# Fitting a minibinder to Cytochrome C

The binder covers a helical face of Cytochrome C from an unclassified Sulfurospirillum, along with the loop leading into it. This surface runs from an acidic stretch, through a hydrophobic patch, to a cluster of basic side chains.

Target sequence: MKKIVFLALFCSLLFSSVNADDITGEMVYARKLKNACHVKGDFFSKKHTQQEWKTLYESGKLFQEIEKNCPDIESIKEEHLNHLFEFLFKYAKDTDKIPLC

Starting binder, 93 residues: SEELRRRVREAAQRIRDLADAATNVEELLKVYELLIQAARNAGFTQLAEALSKTLKEIEDILAEPPPTPEVRRDEIRILRRNIKQNADVLEAQ

Predicted structure:
């Protein structure tokens, strides 16, 4: 009984957090990547699994990976690169999710 | 309470309707403010604060003009969808 109540509260917090945070990455993609590379968001996001995107981001190689397929990309400031990572991670190859952009 | 849930359901529906009617980013940002206020009025303080932080980040991105009209159309679609998703979150609280 006590564990069930705790689990329900935990699930509520996770759901709220995920929905509130996911828009900024899509907007960064639309504004920075889609404009420069002329490709839909799933072209990039489906190139790697969640773990691969996480490894690229944590090793500081995320922008370099994007630049491989988009050599004309303008620099992306760190705050936006973090949001972009969250977008790529959410829509990664091993997820069922499809981005709007 | 049931009265609170009815008021929240009505607010969420009104927000979804306003998001569908909006034709530009400025109107959608105003609807986002209404969503935040509805969360605050219902006492959902954590949701209201998360939405407020997100709105500030959106406004920072939008501070520069869009590079093309196509990007602006994408931004409208993305923002509308997000408002409607968060209206659903509000109602589910």
């Amino acid at each position: 009984m006590k564990k069930i109540v705790f689990l329900a509260l935990f699930c509520s917090l996770l759901f709220s957090s995920v929905n509130a945070d996911d828009i900024t990455g899509e907007m960064v993609y639309a504004r920075k990547l889609k404009n420069a590379c002329h490709v839909k968001g799933d072209f990039f996001s489906k190139k790697h699994t969640q773990q691969e995107w996480k490894t690229l981001y944590e090793s500081g190689k995320l922008f370099q990976e994007i630049e491989k397929n988009c050599p004309d990309i303008e620099s992306i400031k760190e705050e936006h690169l973090n949001h972009l990572f969250e977008f790529l991670f959410k829509y990664a190859k091993d997820t069922d999710k499809i981005p709007l952009c | 309470s049931e009265e609170l849930r009815r008021r929240v359901r009505e607010a969420a529906q009104r927000i979804r309707d306003l998001a569908d009617a909006a034709t530009n980013v400025e109107e959608l940002l105003k609807v986002y403010e209404l969503l935040i206020q509805a969360a605050r009025n219902a006492g959902f303080t954590q949701l209201a604060e998360a939405l407020s932080k997100t709105l500030k980040e959106i406004e920072d991105i939008l501070a520069e003009p869009p590079p093309t009209p196509e990007v602006r159309r994408d931004e409208i679609r993305i923002l509308r969808r997000n408002i409607k998703q968060n209206a659903d979150v509000l109602e589910a609280q």

Binder helices 3 and 4 lie against target I23 and M27, and the loop joining them passes target R31. All structures and outcomes here come from comparing computed models, and none is measured. Each variant is judged against its parent, the best design so far. Residues belong to the binder unless marked as the target's.

## The two contact helices

T54→Y, in helix 3, gives a better predicted binder and is kept. Threonine makes a hydrogen bond to the backbone of target A20, whereas tyrosine lies across target A20, D21 and D22. L47 and L51 also come to rest on target A20. Broader coverage of this loop probably outweighs the lost bond.

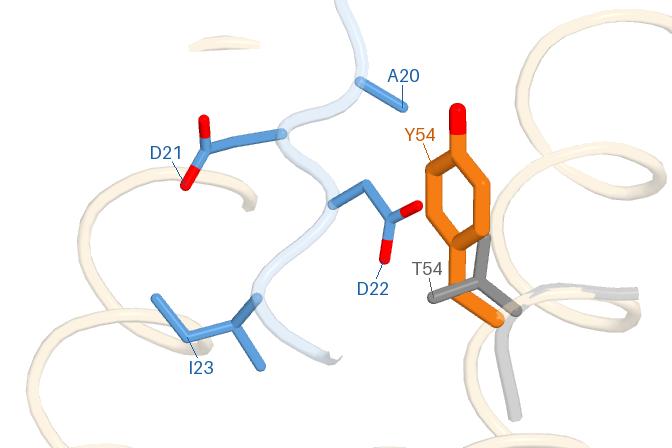
T54→Y beside target A20, D21, D22 and I23, with the old side chain gray, the new one orange and target residues blue. The close-ups each come from a single predicted structure, whose polar contacts are dashed; some don't hold up in repeat predictions, and the text doesn't count them.

With E75→D, in helix 4, predicted affinity decreases. Glutamate both pairs with target R31 and leans on target M27. Aspartate, one carbon shorter, keeps the salt bridge but loses the packing, which suggests that length matters here as well as charge.

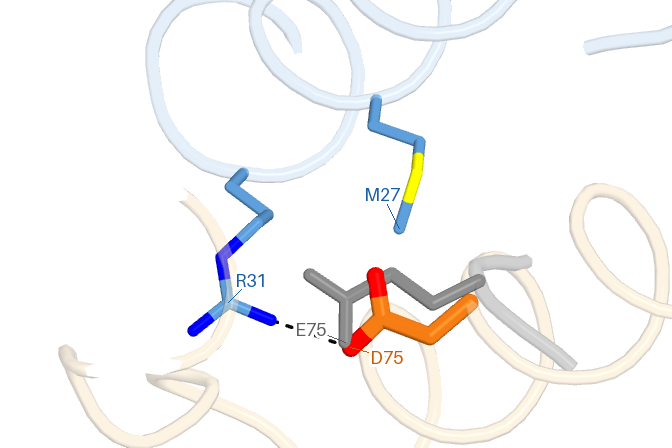
E75→D with target M27 and R31, the old binder superimposed on the new pose.

L62→F, at the end of helix 3, ranks lower. Both side chains touch target M27, but with phenylalanine present, I58 loses its contact with that methionine and I78 gains one. The rigid, bulky ring may disturb the packing around it.

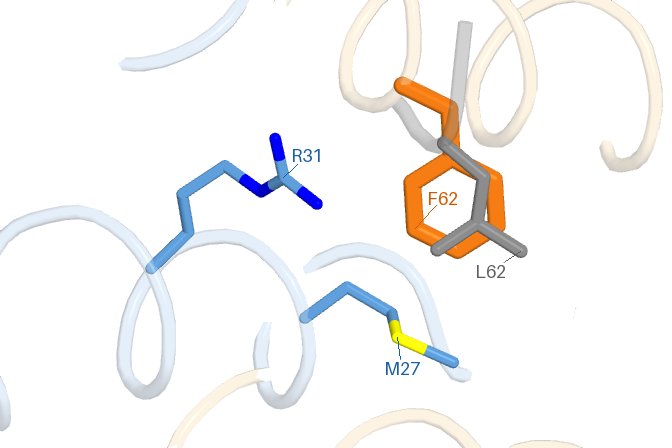
L62→F beside target M27 and R31.

A variant combining T23→K in a loop, L62→M in helix 3 and E70→D in helix 4 ranks higher, and all three changes carry forward. Positions 23 and 70 have no lasting contact with the target before or after. The flexible methionine keeps leucine's contact with target M27 and also reaches target R31. That makes it a plausible contributor, though this variant cannot apportion the credit.

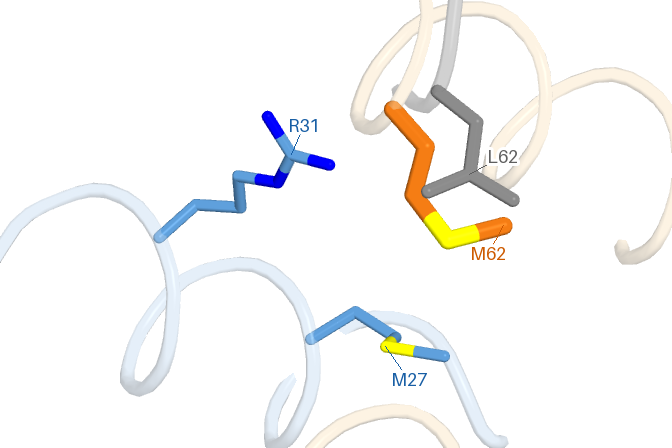
L62→M beside target M27 and R31.

E57→R, in helix 3, leaves predicted affinity about the same, so the parent stands. Arginine still touches target T24, and adds a salt bridge to target D22 and contact with target H83. Meanwhile I58, M62 and E75 each lose some packing, which may cancel the gain.

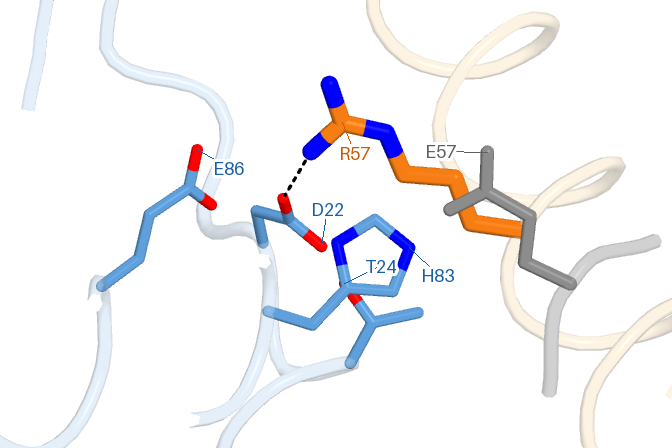
E57→R among target D22, T24, H83 and E86.

Together, Y54→L, V71→K and E75→D make a poorer predicted binder. Leucine meets target A20 and I23 but gives up target D21 and D22. In helix 4, lysine replaces valine's glancing contacts with packing against target R31 and N35 and a hydrogen bond to that arginine's backbone. Aspartate again loses target M27. The binder also shifts as a whole, so no single change can be blamed, although E75→D is unfavorable alone.

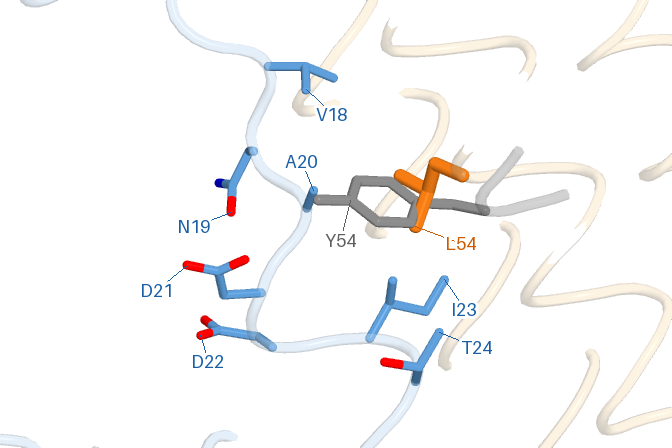
Y54→L along the target stretch from V18 to T24.

Predicted affinity increases with E57→N, which joins the parent. Asparagine rests on target T24 just as glutamate does. Elsewhere V89 gains contact with target A20 while L47 and L51 lose it, so the contacts offer no clear explanation. A small, neutral side chain may simply sit more comfortably near the target's acidic residues.

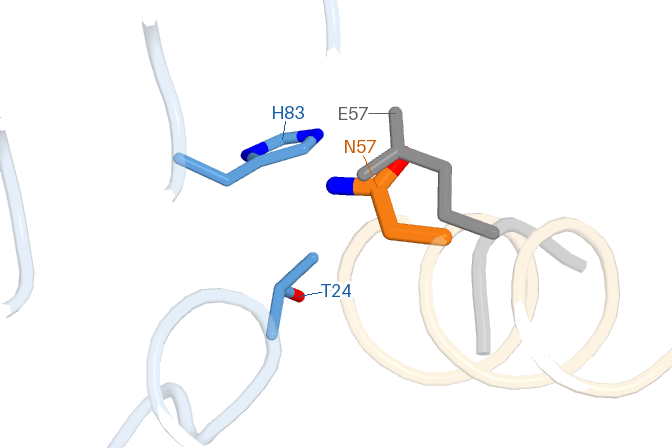
E57→N with target T24 and H83.

## The connecting loop and the rim

P66→D, in the loop between helices 3 and 4, ranks lower. Proline only grazes target R31, and aspartate holds no stable contact. Nearby, P67 moves from target N35 to target R31, and V71 loses both. Proline restricts the backbone, so its role may be to hold its neighbors in place.

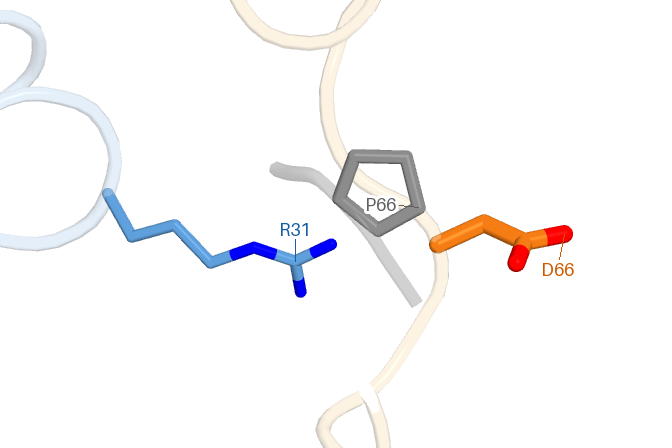
P66→D near target R31.

R72→M, in helix 4, ranks about level with the parent and is not kept. Arginine puts a positive charge close to target R31, and methionine removes that charge without forming a contact of its own. Relieving the apparent repulsion this way seems insufficient.

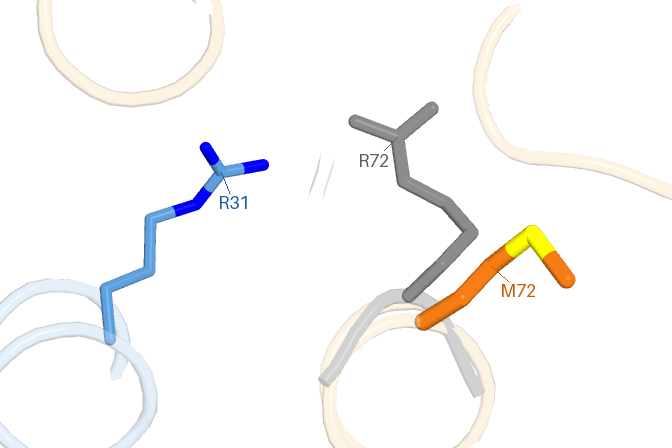
R72→M near target R31.

Q46→E, early in helix 3, makes little difference to predicted affinity and is set aside. Glutamine lies against target F15, while glutamate finds no lasting partner. This peripheral contact appears to contribute little.

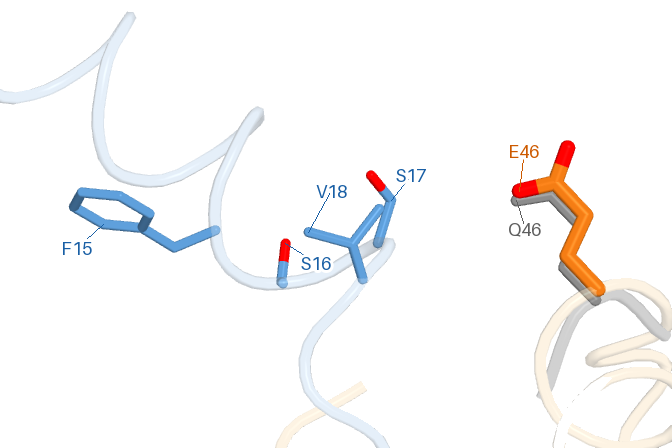
Q46→E beside target F15, S16, S17 and V18.

## Along the target's acidic loop

The helix 4 changes E75→Q, Q85→H and N86→D yield a far poorer predicted binder. In the parent, E75 engages target M27 and R31, Q85 brushes target D21, and N86 hydrogen-bonds to that aspartate's backbone. The variant cannot be placed reliably on the target, so its contacts are unknown. Losing the salt bridge at 75 and putting a negative charge beside target D21 are both possible causes, but neither is isolated.

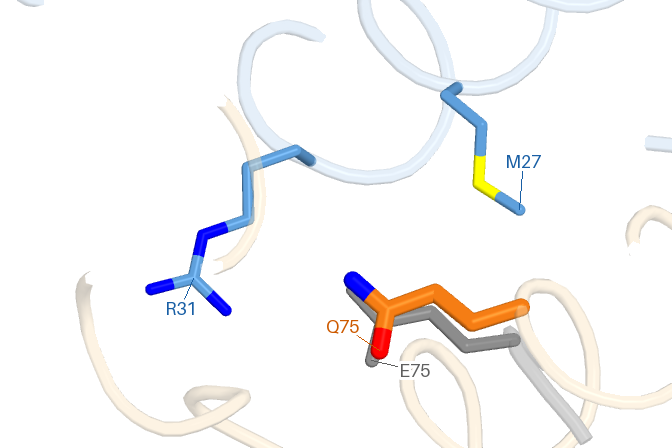
E75→Q with target M27 and R31.

With Y54→M, predicted affinity decreases sharply. Methionine touches target A20, D21 and D22, the same residues as tyrosine. On helix 4, however, N82 loses a hydrogen bond to target D21, I78 leaves target C101, and V89 leaves target A20. Tyrosine's flat ring may seat the target loop in a way that a flexible chain cannot.

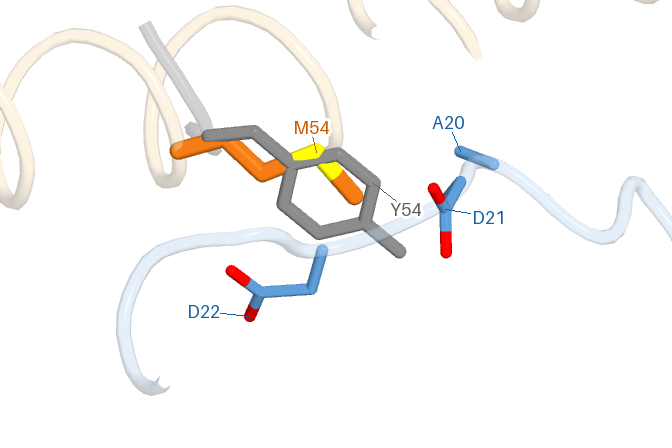
Y54→M against target A20, D21 and D22.

Q46→V ranks much like the parent, which stays in place. The shorter, branched valine trades contact with target F15 for a light touch on target S17. As both an acidic and a hydrophobic replacement are tolerated, position 46 looks permissive.

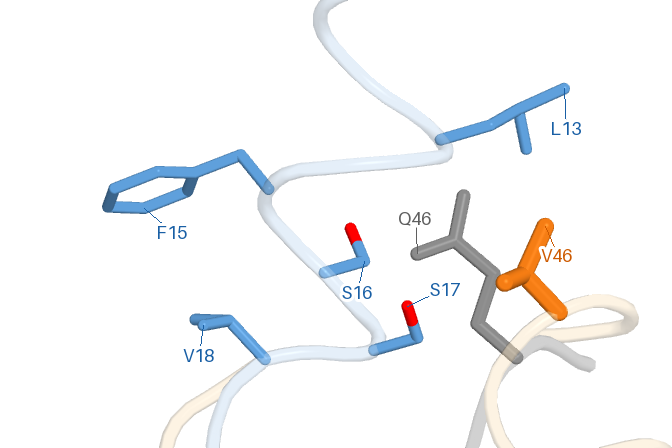
Q46→V near target L13, F15, S16, S17 and V18.

## Around the target's central helix

I61→T, in helix 3, is a poorer predicted binder. Isoleucine spans target M27, V28 and R31. Threonine keeps target V28 and makes a backbone hydrogen bond to target R31, but both it and M62 lose target M27. A smaller, polar side chain probably covers this hydrophobic patch less well.

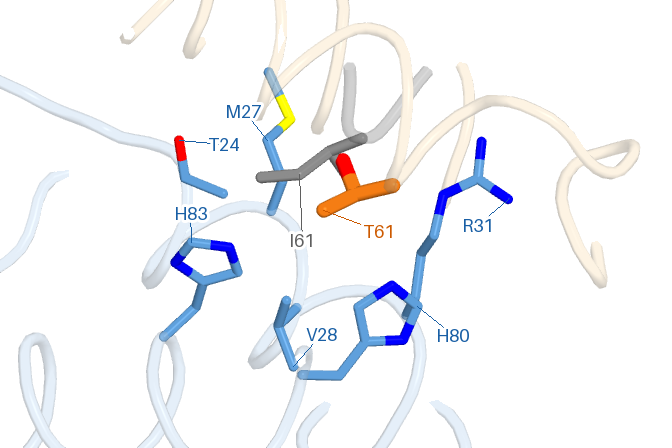
I61→T among target T24, M27, V28, R31, H80 and H83.

R72→E ranks higher and becomes the parent. The like-charge pairing with target R31 disappears, though glutamate makes no persistent contact. L47 and L51 return to target A20 and I58 to target M27, while some contacts around the connecting loop are lost. Since neutral methionine brings no gain here, longer-range attraction to the target's basic cluster is a reasonable inference.

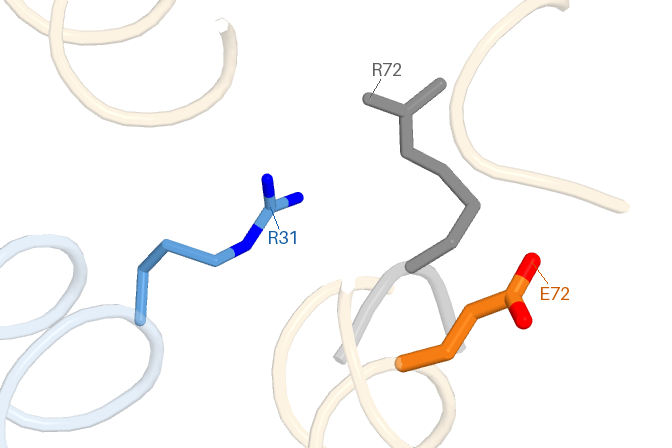
R72→E near target R31.

Predicted affinity decreases with I78→M, in helix 4. Isoleucine sits among target I23, E26, M27, L100 and C101, whereas methionine retains only target E26 and M27. Both side chains are hydrophobic, so the compact, branched shape seems to be what suits this site.

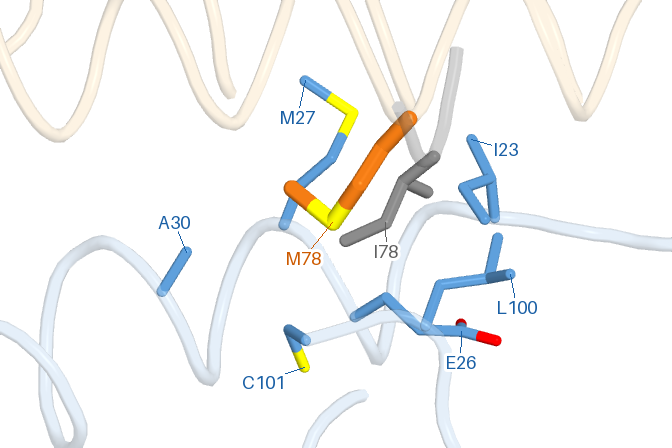
I78→M among target I23, E26, M27, A30, L100 and C101.

M62→L, a return to the starting residue, ranks lower. In this parent, methionine lies along target R31 and makes a backbone hydrogen bond to it, while leucine only skims target M27 and R31. Because K23 and D70 stay in place, this variant isolates a benefit of M62, probably from its longer, unbranched chain.

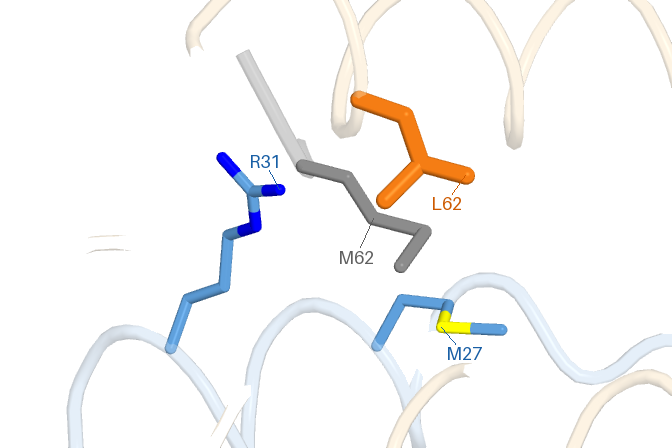
M62→L beside target M27 and R31.

## The middle of helix 3

Y54→A gives a far poorer predicted binder. Alanine keeps contact with target D22 but loses target A20 and D21. Further along the helix, I58 parts from target M27 and M62 from target R31. As with methionine at 54, the effects spread beyond the changed site, suggesting that tyrosine helps position the whole binder.

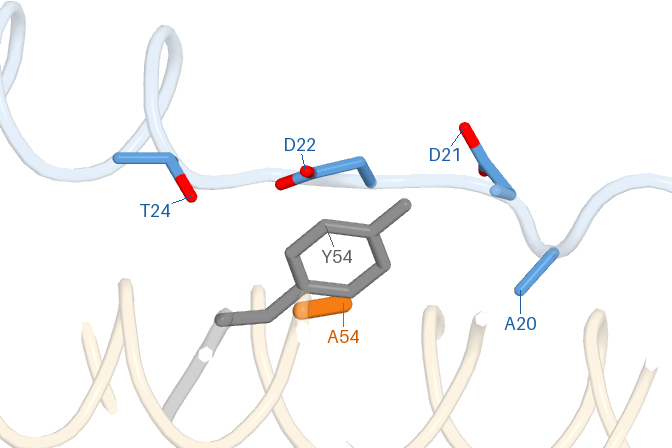
Y54→A with target A20, D21, D22 and T24.

N57→E, which restores the starting glutamate, ranks far lower. Asparagine's packing against target T24 gives way to faint contacts with target T24 and H83, and backbone hydrogen bonds from M62 to target R31 and from E64 to target K32 disappear. A negative charge may be unwelcome near the target's acidic residues. The loss is larger than the earlier gain from E57→N, so the effect seems to depend on the surrounding sequence.

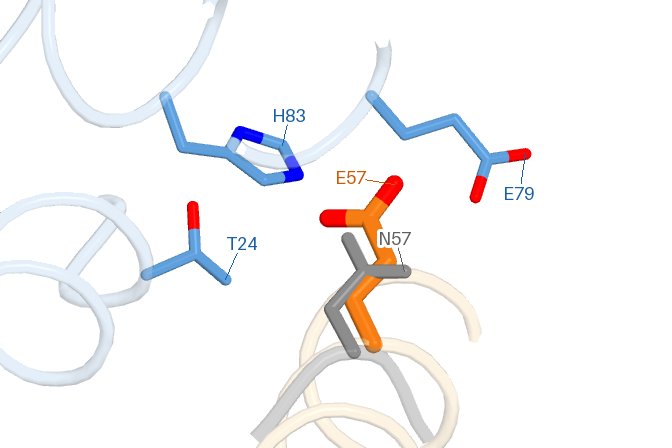
N57→E near target T24, E79 and H83.

## The interface as a whole

The best design overall is the parent established by R72→E. It carries T23→K, T54→Y, E57→N, L62→M, E70→D and R72→E, and is a far better predicted binder than the start, with a confidently modelled interface.

Final sequence: SEELRRRVREAAQRIRDLADAAKNVEELLKVYELLIQAARNAGFTQLAEALSKYLKNIEDIMAEPPPTPDVERDEIRILRRNIKQNADVLEAQ

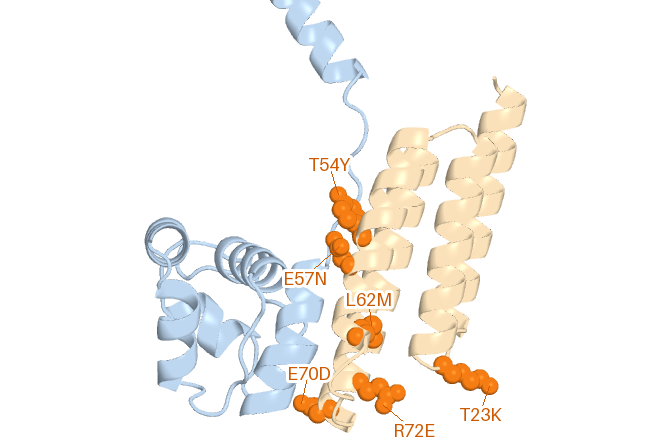
The final complex, with the target pale blue, the binder pale orange and side chains that differ from the start as orange spheres.

Against the target's acidic loop, the predictions favor tyrosine at 54, with N82 and N86 supplying hydrogen bonds to target D21. Beside target T24, they prefer a small neutral amide at 57. Over the patch around target M27, they favor branched hydrophobic side chains, I61 and I78. At target R31, they favor a flexible methionine at 62, a glutamate at 75 long enough both to pair with it and to reach target M27, a nearby negative charge at 72, and proline at 66 in the loop. Position 46 tolerates change, and the separate value of K23 and D70 is untested.

The models argue against replacing the ring at 54 with a small or flexible chain, putting glutamate at 57, making 61 small and polar, placing phenylalanine at 62, shortening 75, or removing the branch at 78.